The target is a GAF domain-containing protein from a Bacteroidota bacterium.

Target sequence: MRRKKRKFSVCNMETSFTEILNSNQSREEKLRLAAEKIRQLKGYSWVGIYDVGDKEITNLAWAGRSEPVIHSFPKDKGLNGRAVMKKQSVIVNDIDKDEDYLLTFTNTQSEIVAPVFDASGRQIVATIDVESEMENAFANEDVIFLEDCARQISGLWSE

Starting minibinder sequence: MMTPAEEEQERLERRRRHVEEAIEILLESGDFTERALRELLDAKERVEERLEEVAEALEREEER

Computed backbone of the complex, before any changes:
Amino acid sequence: MRRKKRKFSVCNMETSFTEILNSNQSREEKLRLAAEKIRQLKGYSWVGIYDVGDKEITNLAWAGRSEPVIHSFPKDKGLNGRAVMKKQSVIVNDIDKDEDYLLTFTNTQSEIVAPVFDASGRQIVATIDVESEMENAFANEDVIFLEDCARQISGLWSE
Amino acid sequence: MMTPAEEEQERLERRRRHVEEAIEILLESGDFTERALRELLDAKERVEERLEEVAEALEREEER
Repeated sequence: MRRKKRKFSVCNMETSFTEILNSNQSREEKLRLAAEKIRQLKGYSWVGIYDVGDKEITNLAWAGRSEPVIHSFPKDKGLNGRAVMKKQSVIVNDIDKDEDYLLTFTNTQSEIVAPVFDASGRQIVATIDVESEMENAFANEDVIFLEDCARQISGLWSE
Repeated sequence: MMTPAEEEQERLERRRRHVEEAIEILLESGDFTERALRELLDAKERVEERLEEVAEALEREEER
């Protein structure tokens, strides 16, 4: 009985996306399943996976209450653009104190974005975006977790 | 330095700027839905209503 309720069954365990990646699903469906797995493993409220193109960042998949209000935006905008520019994960724990924040949901209070690097490790091809209606929802452990997720799904951009 | 009401006013003013910028980006995209625009406009209205409430609270503090 105690194991059925254990919220921390995957705490400190390495996350595996192997079943999703090796499935016969389309790339789009694999991305949706990956977003949902990320959401469930940490109990996040909303997770998005975005493609980083030449000029725009575009939502490819999401998990949570609804699709983002803004599906595509200039590459230099928002927390996703900030992660791309800095080539590192970024956290905003209170969007109302962030001067350059771009809302993609009207009720978000905090956000974390982790970049997905290509096989060379030099180019960012995607981002994993997690948003919360709670202030201060994210810390360094979320960075570690999301960067591991990013490394595991990066093969979806290998071709 | 700032009172709680003054801090809340600054937060809401920044929130309003964020919503207004999101509306601009959405309209410029050219492929937005009416639902997405309505959500942003509703959020703008809610922020403006909160700003009115905070302004009234600041007036009461000044009357003391």

All structures and outcomes described here are computed predictions, untested by experiment.

## Mutant 1: A43Y

For the binder carrying A43Y, predicted association with the target is strongly favored over the starting design. Ala43, on the binder's second helix, touches only the target's Thr106. Tyrosine keeps that contact and also reaches target Leu103, so the ring probably covers a hydrophobic surface that a methyl group leaves open. On the first helix, binder His18 shifts its contacts from the target's Glu99 toward Ile95. This mutant becomes the parent.

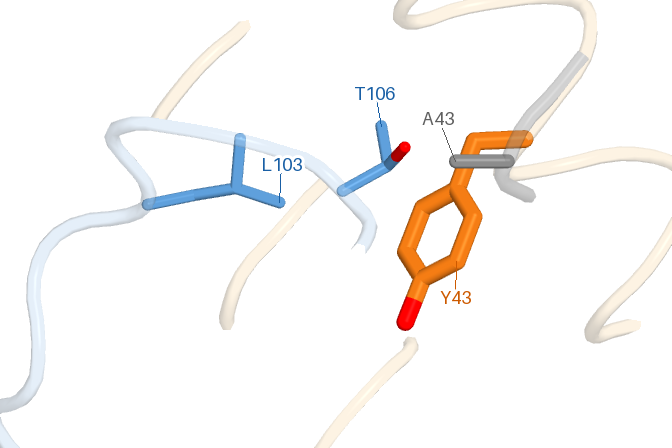
A43Y beside target Leu103 and Thr106, with the old side chain in gray, the new one in orange and target residues in blue. Throughout, dashed lines are the polar contacts of just the one model drawn; the discussion ignores those that don't recur across predictions.

## Mutant 2: I25V

With I25V, predicted binding goes down. Ile25, on the binder's first helix, rests against the target's Ile70, Phe73, Pro74 and Leu102. Valine is one carbon smaller and loses Pro74, which suggests that this nonpolar patch needs the full reach of isoleucine. The parent keeps Ile25.

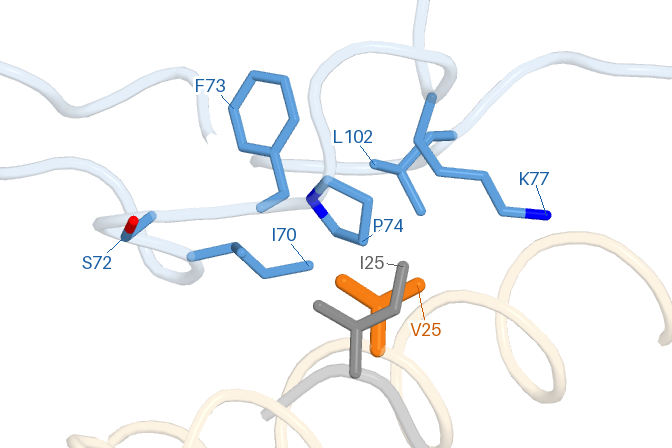
I25V among target Ile70, Phe73, Pro74 and Leu102.

## Mutant 3: G30S

For the G30S mutant, we'd expect binding on par with the parent's. The position lies in a binder loop, where neither glycine nor serine makes lasting contact with the target. The edit is not kept.

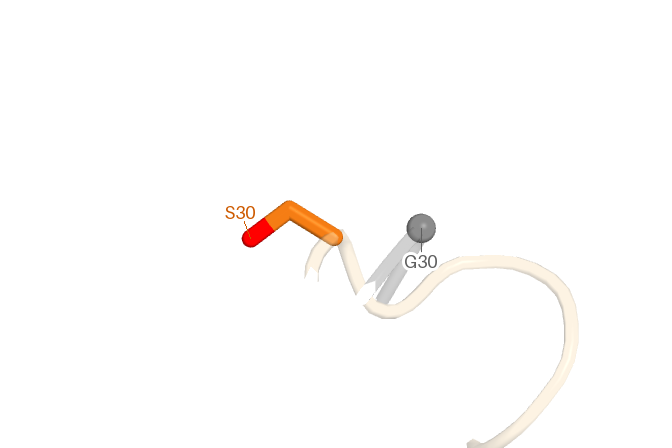
G30S, with no target residue near enough to draw.

## Mutant 4: E21V+R46L

Carrying E21V+R46L, the binder is predicted to attach less firmly than the parent. Its first-helix Glu21 forms a salt bridge with target Lys77, whereas valine only grazes target Leu102. On the second helix, replacing Arg46 removes a marginal contact with target Thr106. The lost charge pair is the likelier cause, although the two edits are not separated here. Both are dropped.

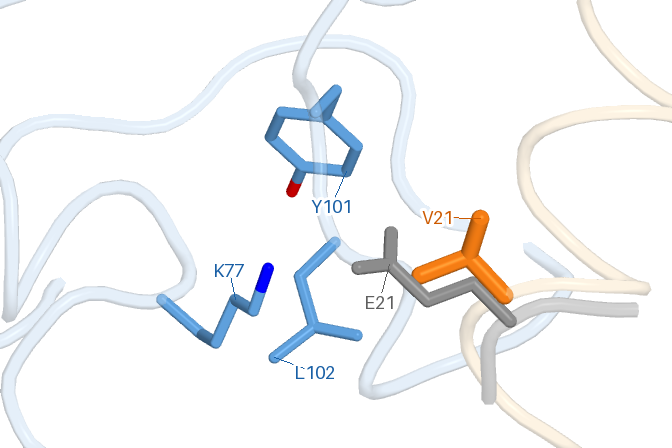
E21V near target Lys77, Tyr101 and Leu102.

## Mutant 5: E28R

For the binder carrying E28R, modelled association is about level with the parent's. Neither side chain at this first-helix position engages the target steadily, which may be why even a charge reversal matters little. The parent is unchanged.

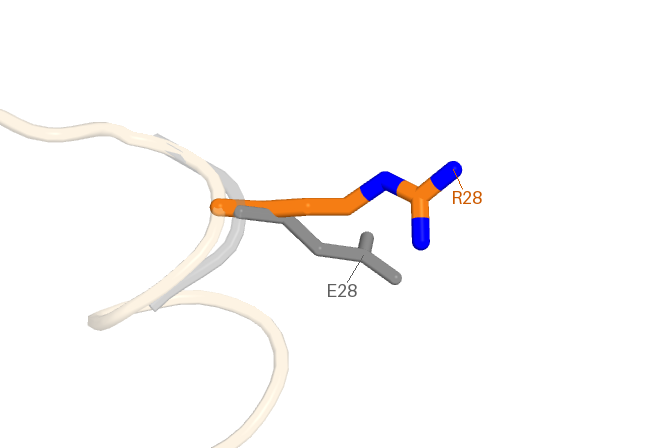
E28R, with no target residue within drawing range.

## Mutant 6: I25V+R38Q

With I25V+R38Q, computed binding falls sharply. Binder Val25 again fails to reach target Pro74, while position 38, on the second helix, has no stable target contact before or after. The contacts do not explain why the pair fares so much worse than the parent when I25V alone costs less. Neither edit is retained.

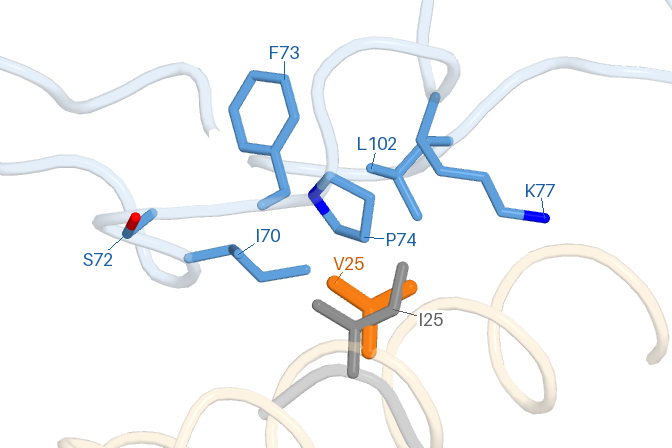
The I25V edit of this pair, facing target Ile70, Phe73, Pro74 and Leu102.

## Mutant 7: E21V+Y43S

For E21V+Y43S, we'd expect much weaker binding than the parent's. The binder loses its salt bridge to target Lys77, and Ser43, like the original alanine, reaches target Thr106 but not Leu103. Both losses plausibly contribute, in keeping with the advantage of a large ring at position 43. The parent stands.

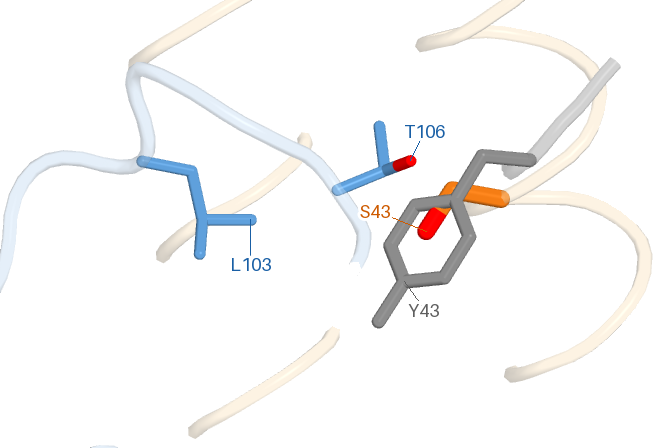
Y43S next to target Leu103 and Thr106.

## Mutant 8: E21M+I25V

Carrying E21M+I25V, the binder is expected to hold the target less firmly. Its Met21 lies against the target's Asp100 and Leu102 but cannot form the salt bridge to Lys77, and its Val25 again misses target Pro74. Since I25V is unfavorable alone, we learn mainly that methionine's new contacts do not rescue it. The pair is set aside.

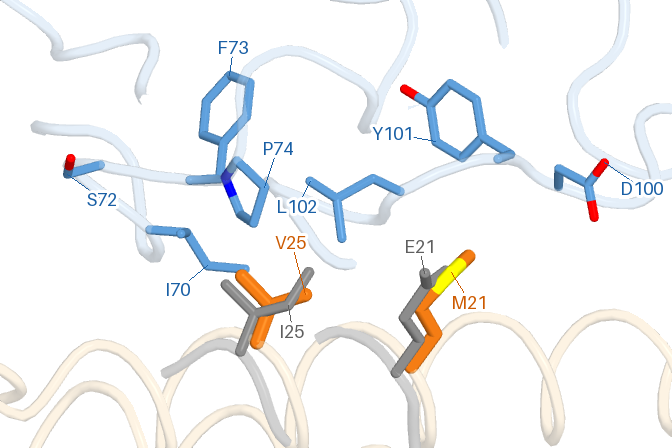
E21M+I25V with target Ile70, Phe73, Pro74, Asp100 and Leu102.

## Mutant 9: R11L+V19D

For the binder carrying R11L+V19D, predicted association is strongly disfavored relative to the parent. Both edits are on the first helix. Leu11 still touches target Asp96 but lacks arginine's salt bridge to it. Asp19 takes valine's place against target Leu103, probably paying to shed water from a charge beside a nonpolar group. Either could account for the decline, and neither is kept.

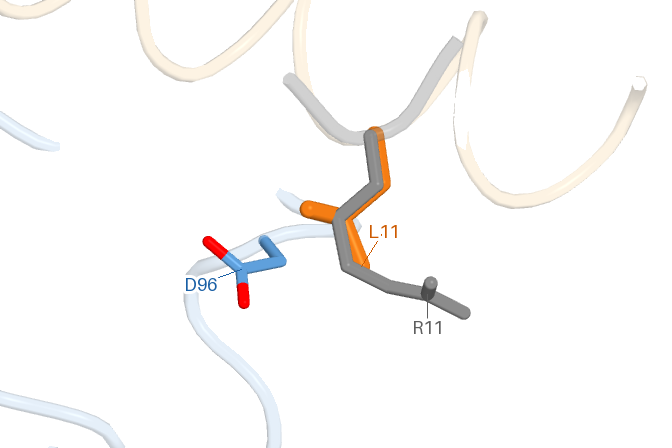
R11L beside target Asp96.

## Mutant 10: R14M+L26F

With R14M+L26F, predicted binding stays about where it is. Arg14, on the binder's first helix, runs along the target's Asp96, Lys97 and Asp98, hydrogen-bonding to the Asp96 backbone and forming a salt bridge with Glu99. Methionine gives up those polar bonds but lies against all four residues, perhaps an even trade. At binder position 26, phenylalanine only skims target Val69 and Ile70, as leucine does. The parent remains.

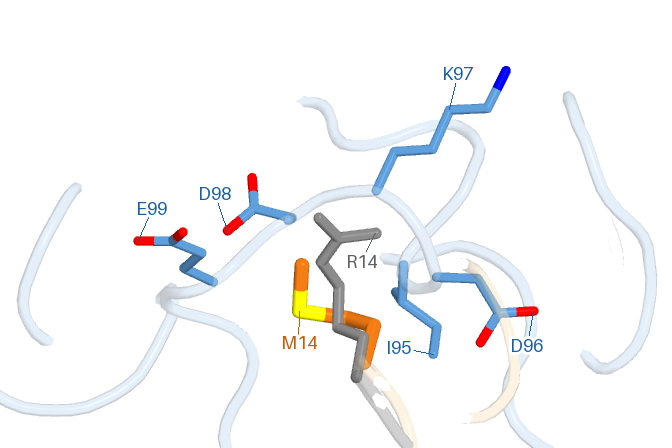
R14M along the target stretch from Ile95 to Glu99.

## Mutant 11: R14Y+H18Q

For R14Y+H18Q, we'd expect far weaker binding than the parent's. Binder His18 nestles against the target's Ile95 and Tyr101 and hydrogen-bonds to its Asp98 backbone, while glutamine hardly engages any of them. Binder Tyr14 does bond to that backbone, but the salt bridges from Arg14 and Arg17 to target Glu99 both disappear. This mutant alone cannot apportion the loss, and it is discarded.

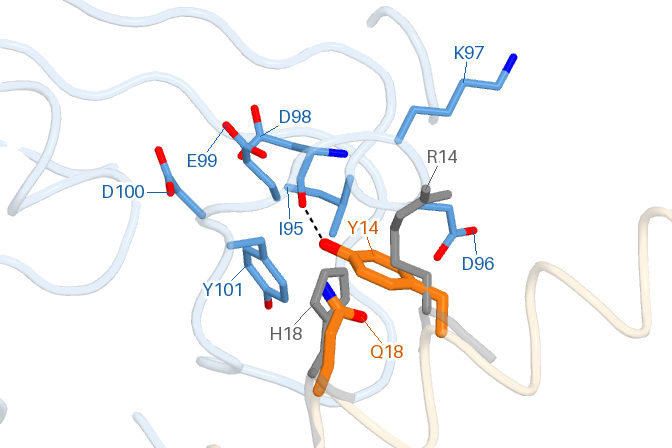
R14Y+H18Q against target residues Ile95 through Tyr101.

## Mutant 12: R15F

Carrying R15F, the binder is predicted to attach much less firmly. Its first-helix Arg15 leans on target Asp96 and forms a salt bridge with it. The mutant cannot be placed reliably on the target, so its new contacts are unknown. A reasonable inference is that the charge pair anchors the helix, though the ring may also fit poorly. Arg15 stays.

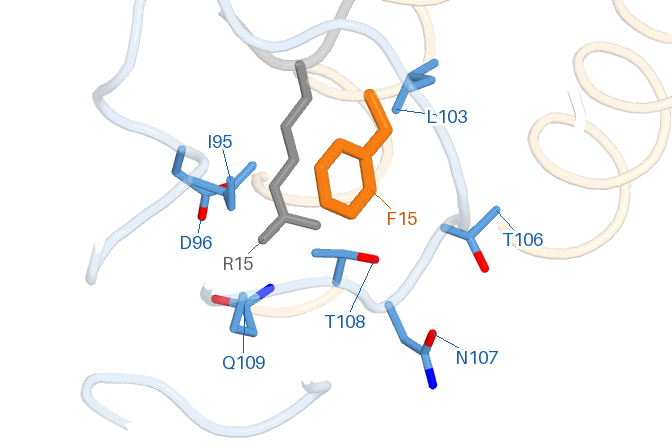
R15F with nearby target residues, including Ile95, Asp96, Leu103 and Gln109.

## Mutant 13: R14Y+R17K

For the binder carrying R14Y+R17K, computed association is on par with the parent's. Its Tyr14 lies along the target loop from Asp96 to Glu99, and its Lys17 hydrogen-bonds to the Glu99 backbone in place of arginine's salt bridge. Tyrosine is tolerated here, which points to H18Q as the likelier problem in mutant 11. Neither edit is adopted.

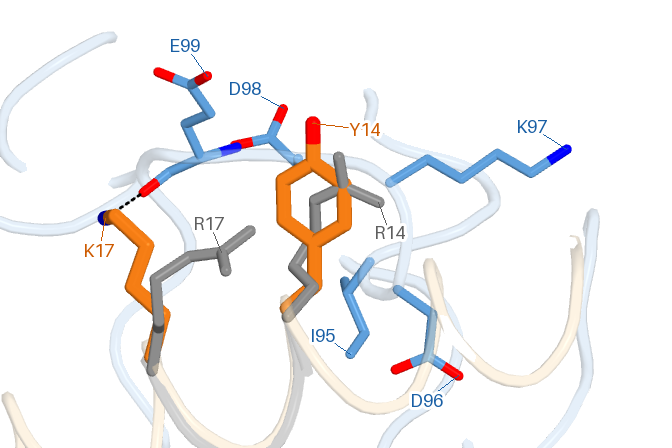
R14Y+R17K alongside target residues Ile95 to Glu99.

## Mutant 14: V19F

With V19F, modelled binding drops steeply. Binder Phe19 keeps valine's contact with target Leu103 and adds Thr106, but binder Tyr43 loses Leu103 and His18 rearranges against the target loop. The new ring seems to crowd its neighbors out of useful positions, so an extra contact need not be a gain. The parent keeps Val19.

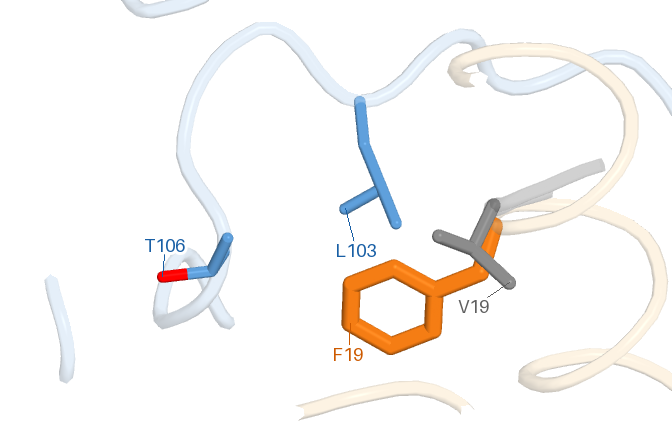
V19F near target Leu103 and Thr106.

## Mutant 15: R14M+G30S

For R14M+G30S, we'd expect stronger binding than the parent's. Binder Met14 again exchanges arginine's polar bonds for contact along target Asp96 to Glu99, while Ser30 has no steady partner on the target. Methionine's flexible chain may suit the contour of that loop. Yet G30S alone and R14M+L26F each change little, so neither edit earns sole credit, and the contacts leave the combined gain unexplained. This mutant becomes the parent.

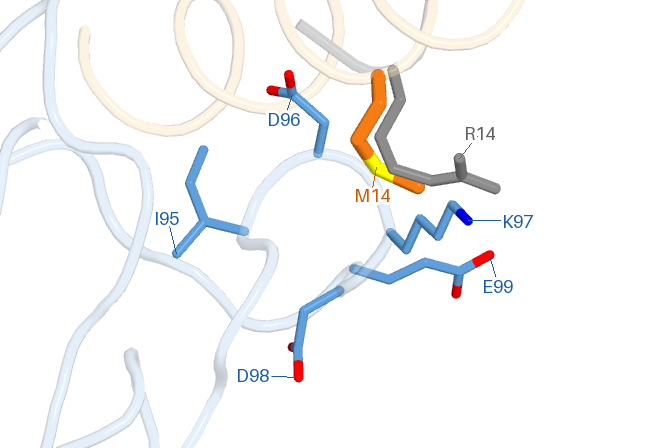
The R14M edit of this pair, beside target Ile95 to Glu99.

## Mutant 16: R11K+A22L

Carrying R11K+A22L, the binder is expected to attach far less firmly than the new parent. Its Lys11 stays against target Asp96 and gains a salt bridge to Glu135. Its Leu22 presses on target Ile70, Leu102 and Leu103, which alanine only brushes. Meanwhile, binder Met14, His18 and Val19 lose their contacts with target Lys97, Ile95 and Leu103, respectively. Leucine may be wedging the first helix away, though its effect is not isolated. Both edits are dropped.

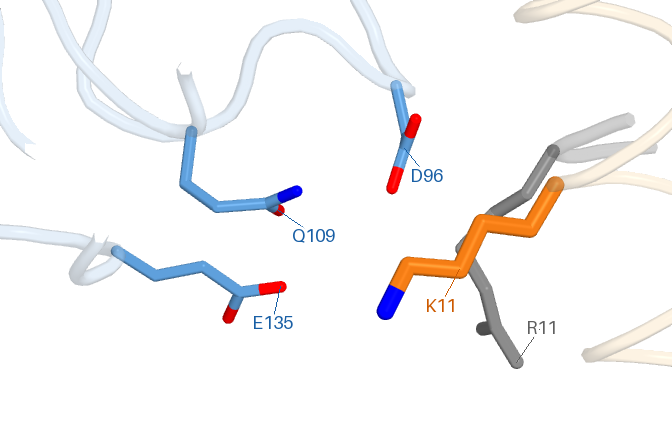
R11K with target Asp96, Gln109 and Glu135.

## The final design

The best design carries R14M+G30S+A43Y and is predicted to bind far better than the starting one, with a confidently modelled interface.

Final sequence: MMTPAEEEQERLEMRRRHVEEAIEILLESSDFTERALRELLDYKERVEERLEEVAEALEREEER

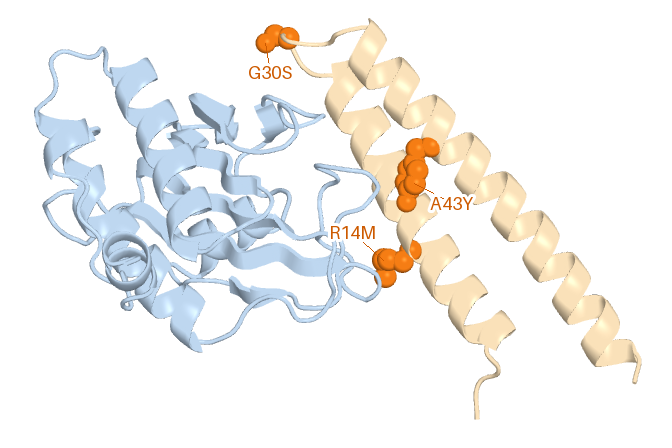
The final complex, with the target in pale blue, the binder in pale orange and the side chains changed by R14M+G30S+A43Y as orange spheres.

## What the target wants

Against the target's hydrophobic surface, the predictions favor side chains of matched size. Binder Tyr43 covers target Leu103 and Thr106 and gives the clearest single gain. Binder Ile25 fills the patch around target Phe73 and Pro74, a compact Val19 meets Leu103, and the unedited Leu40 touches target Val69 and Leu103.

Among polar contacts, they favor keeping binder Arg15 paired with target Asp96, probably along with binder Glu21 opposite target Lys77 and binder His18 against target Ile95, Asp98 and Tyr101. The binder's Arg11 and Arg17 also meet this acidic loop, though neither is edited alone. Position 14 is more permissive, accommodating arginine, methionine or, in one pairing, tyrosine.

The predictions argue against shrinking binder residues 25 or 43 and against phenylalanine at 15 or 19. Less certainly, because the evidence comes from paired edits, they also disfavor glutamine at 18, a negative charge at 19 and added bulk at 22.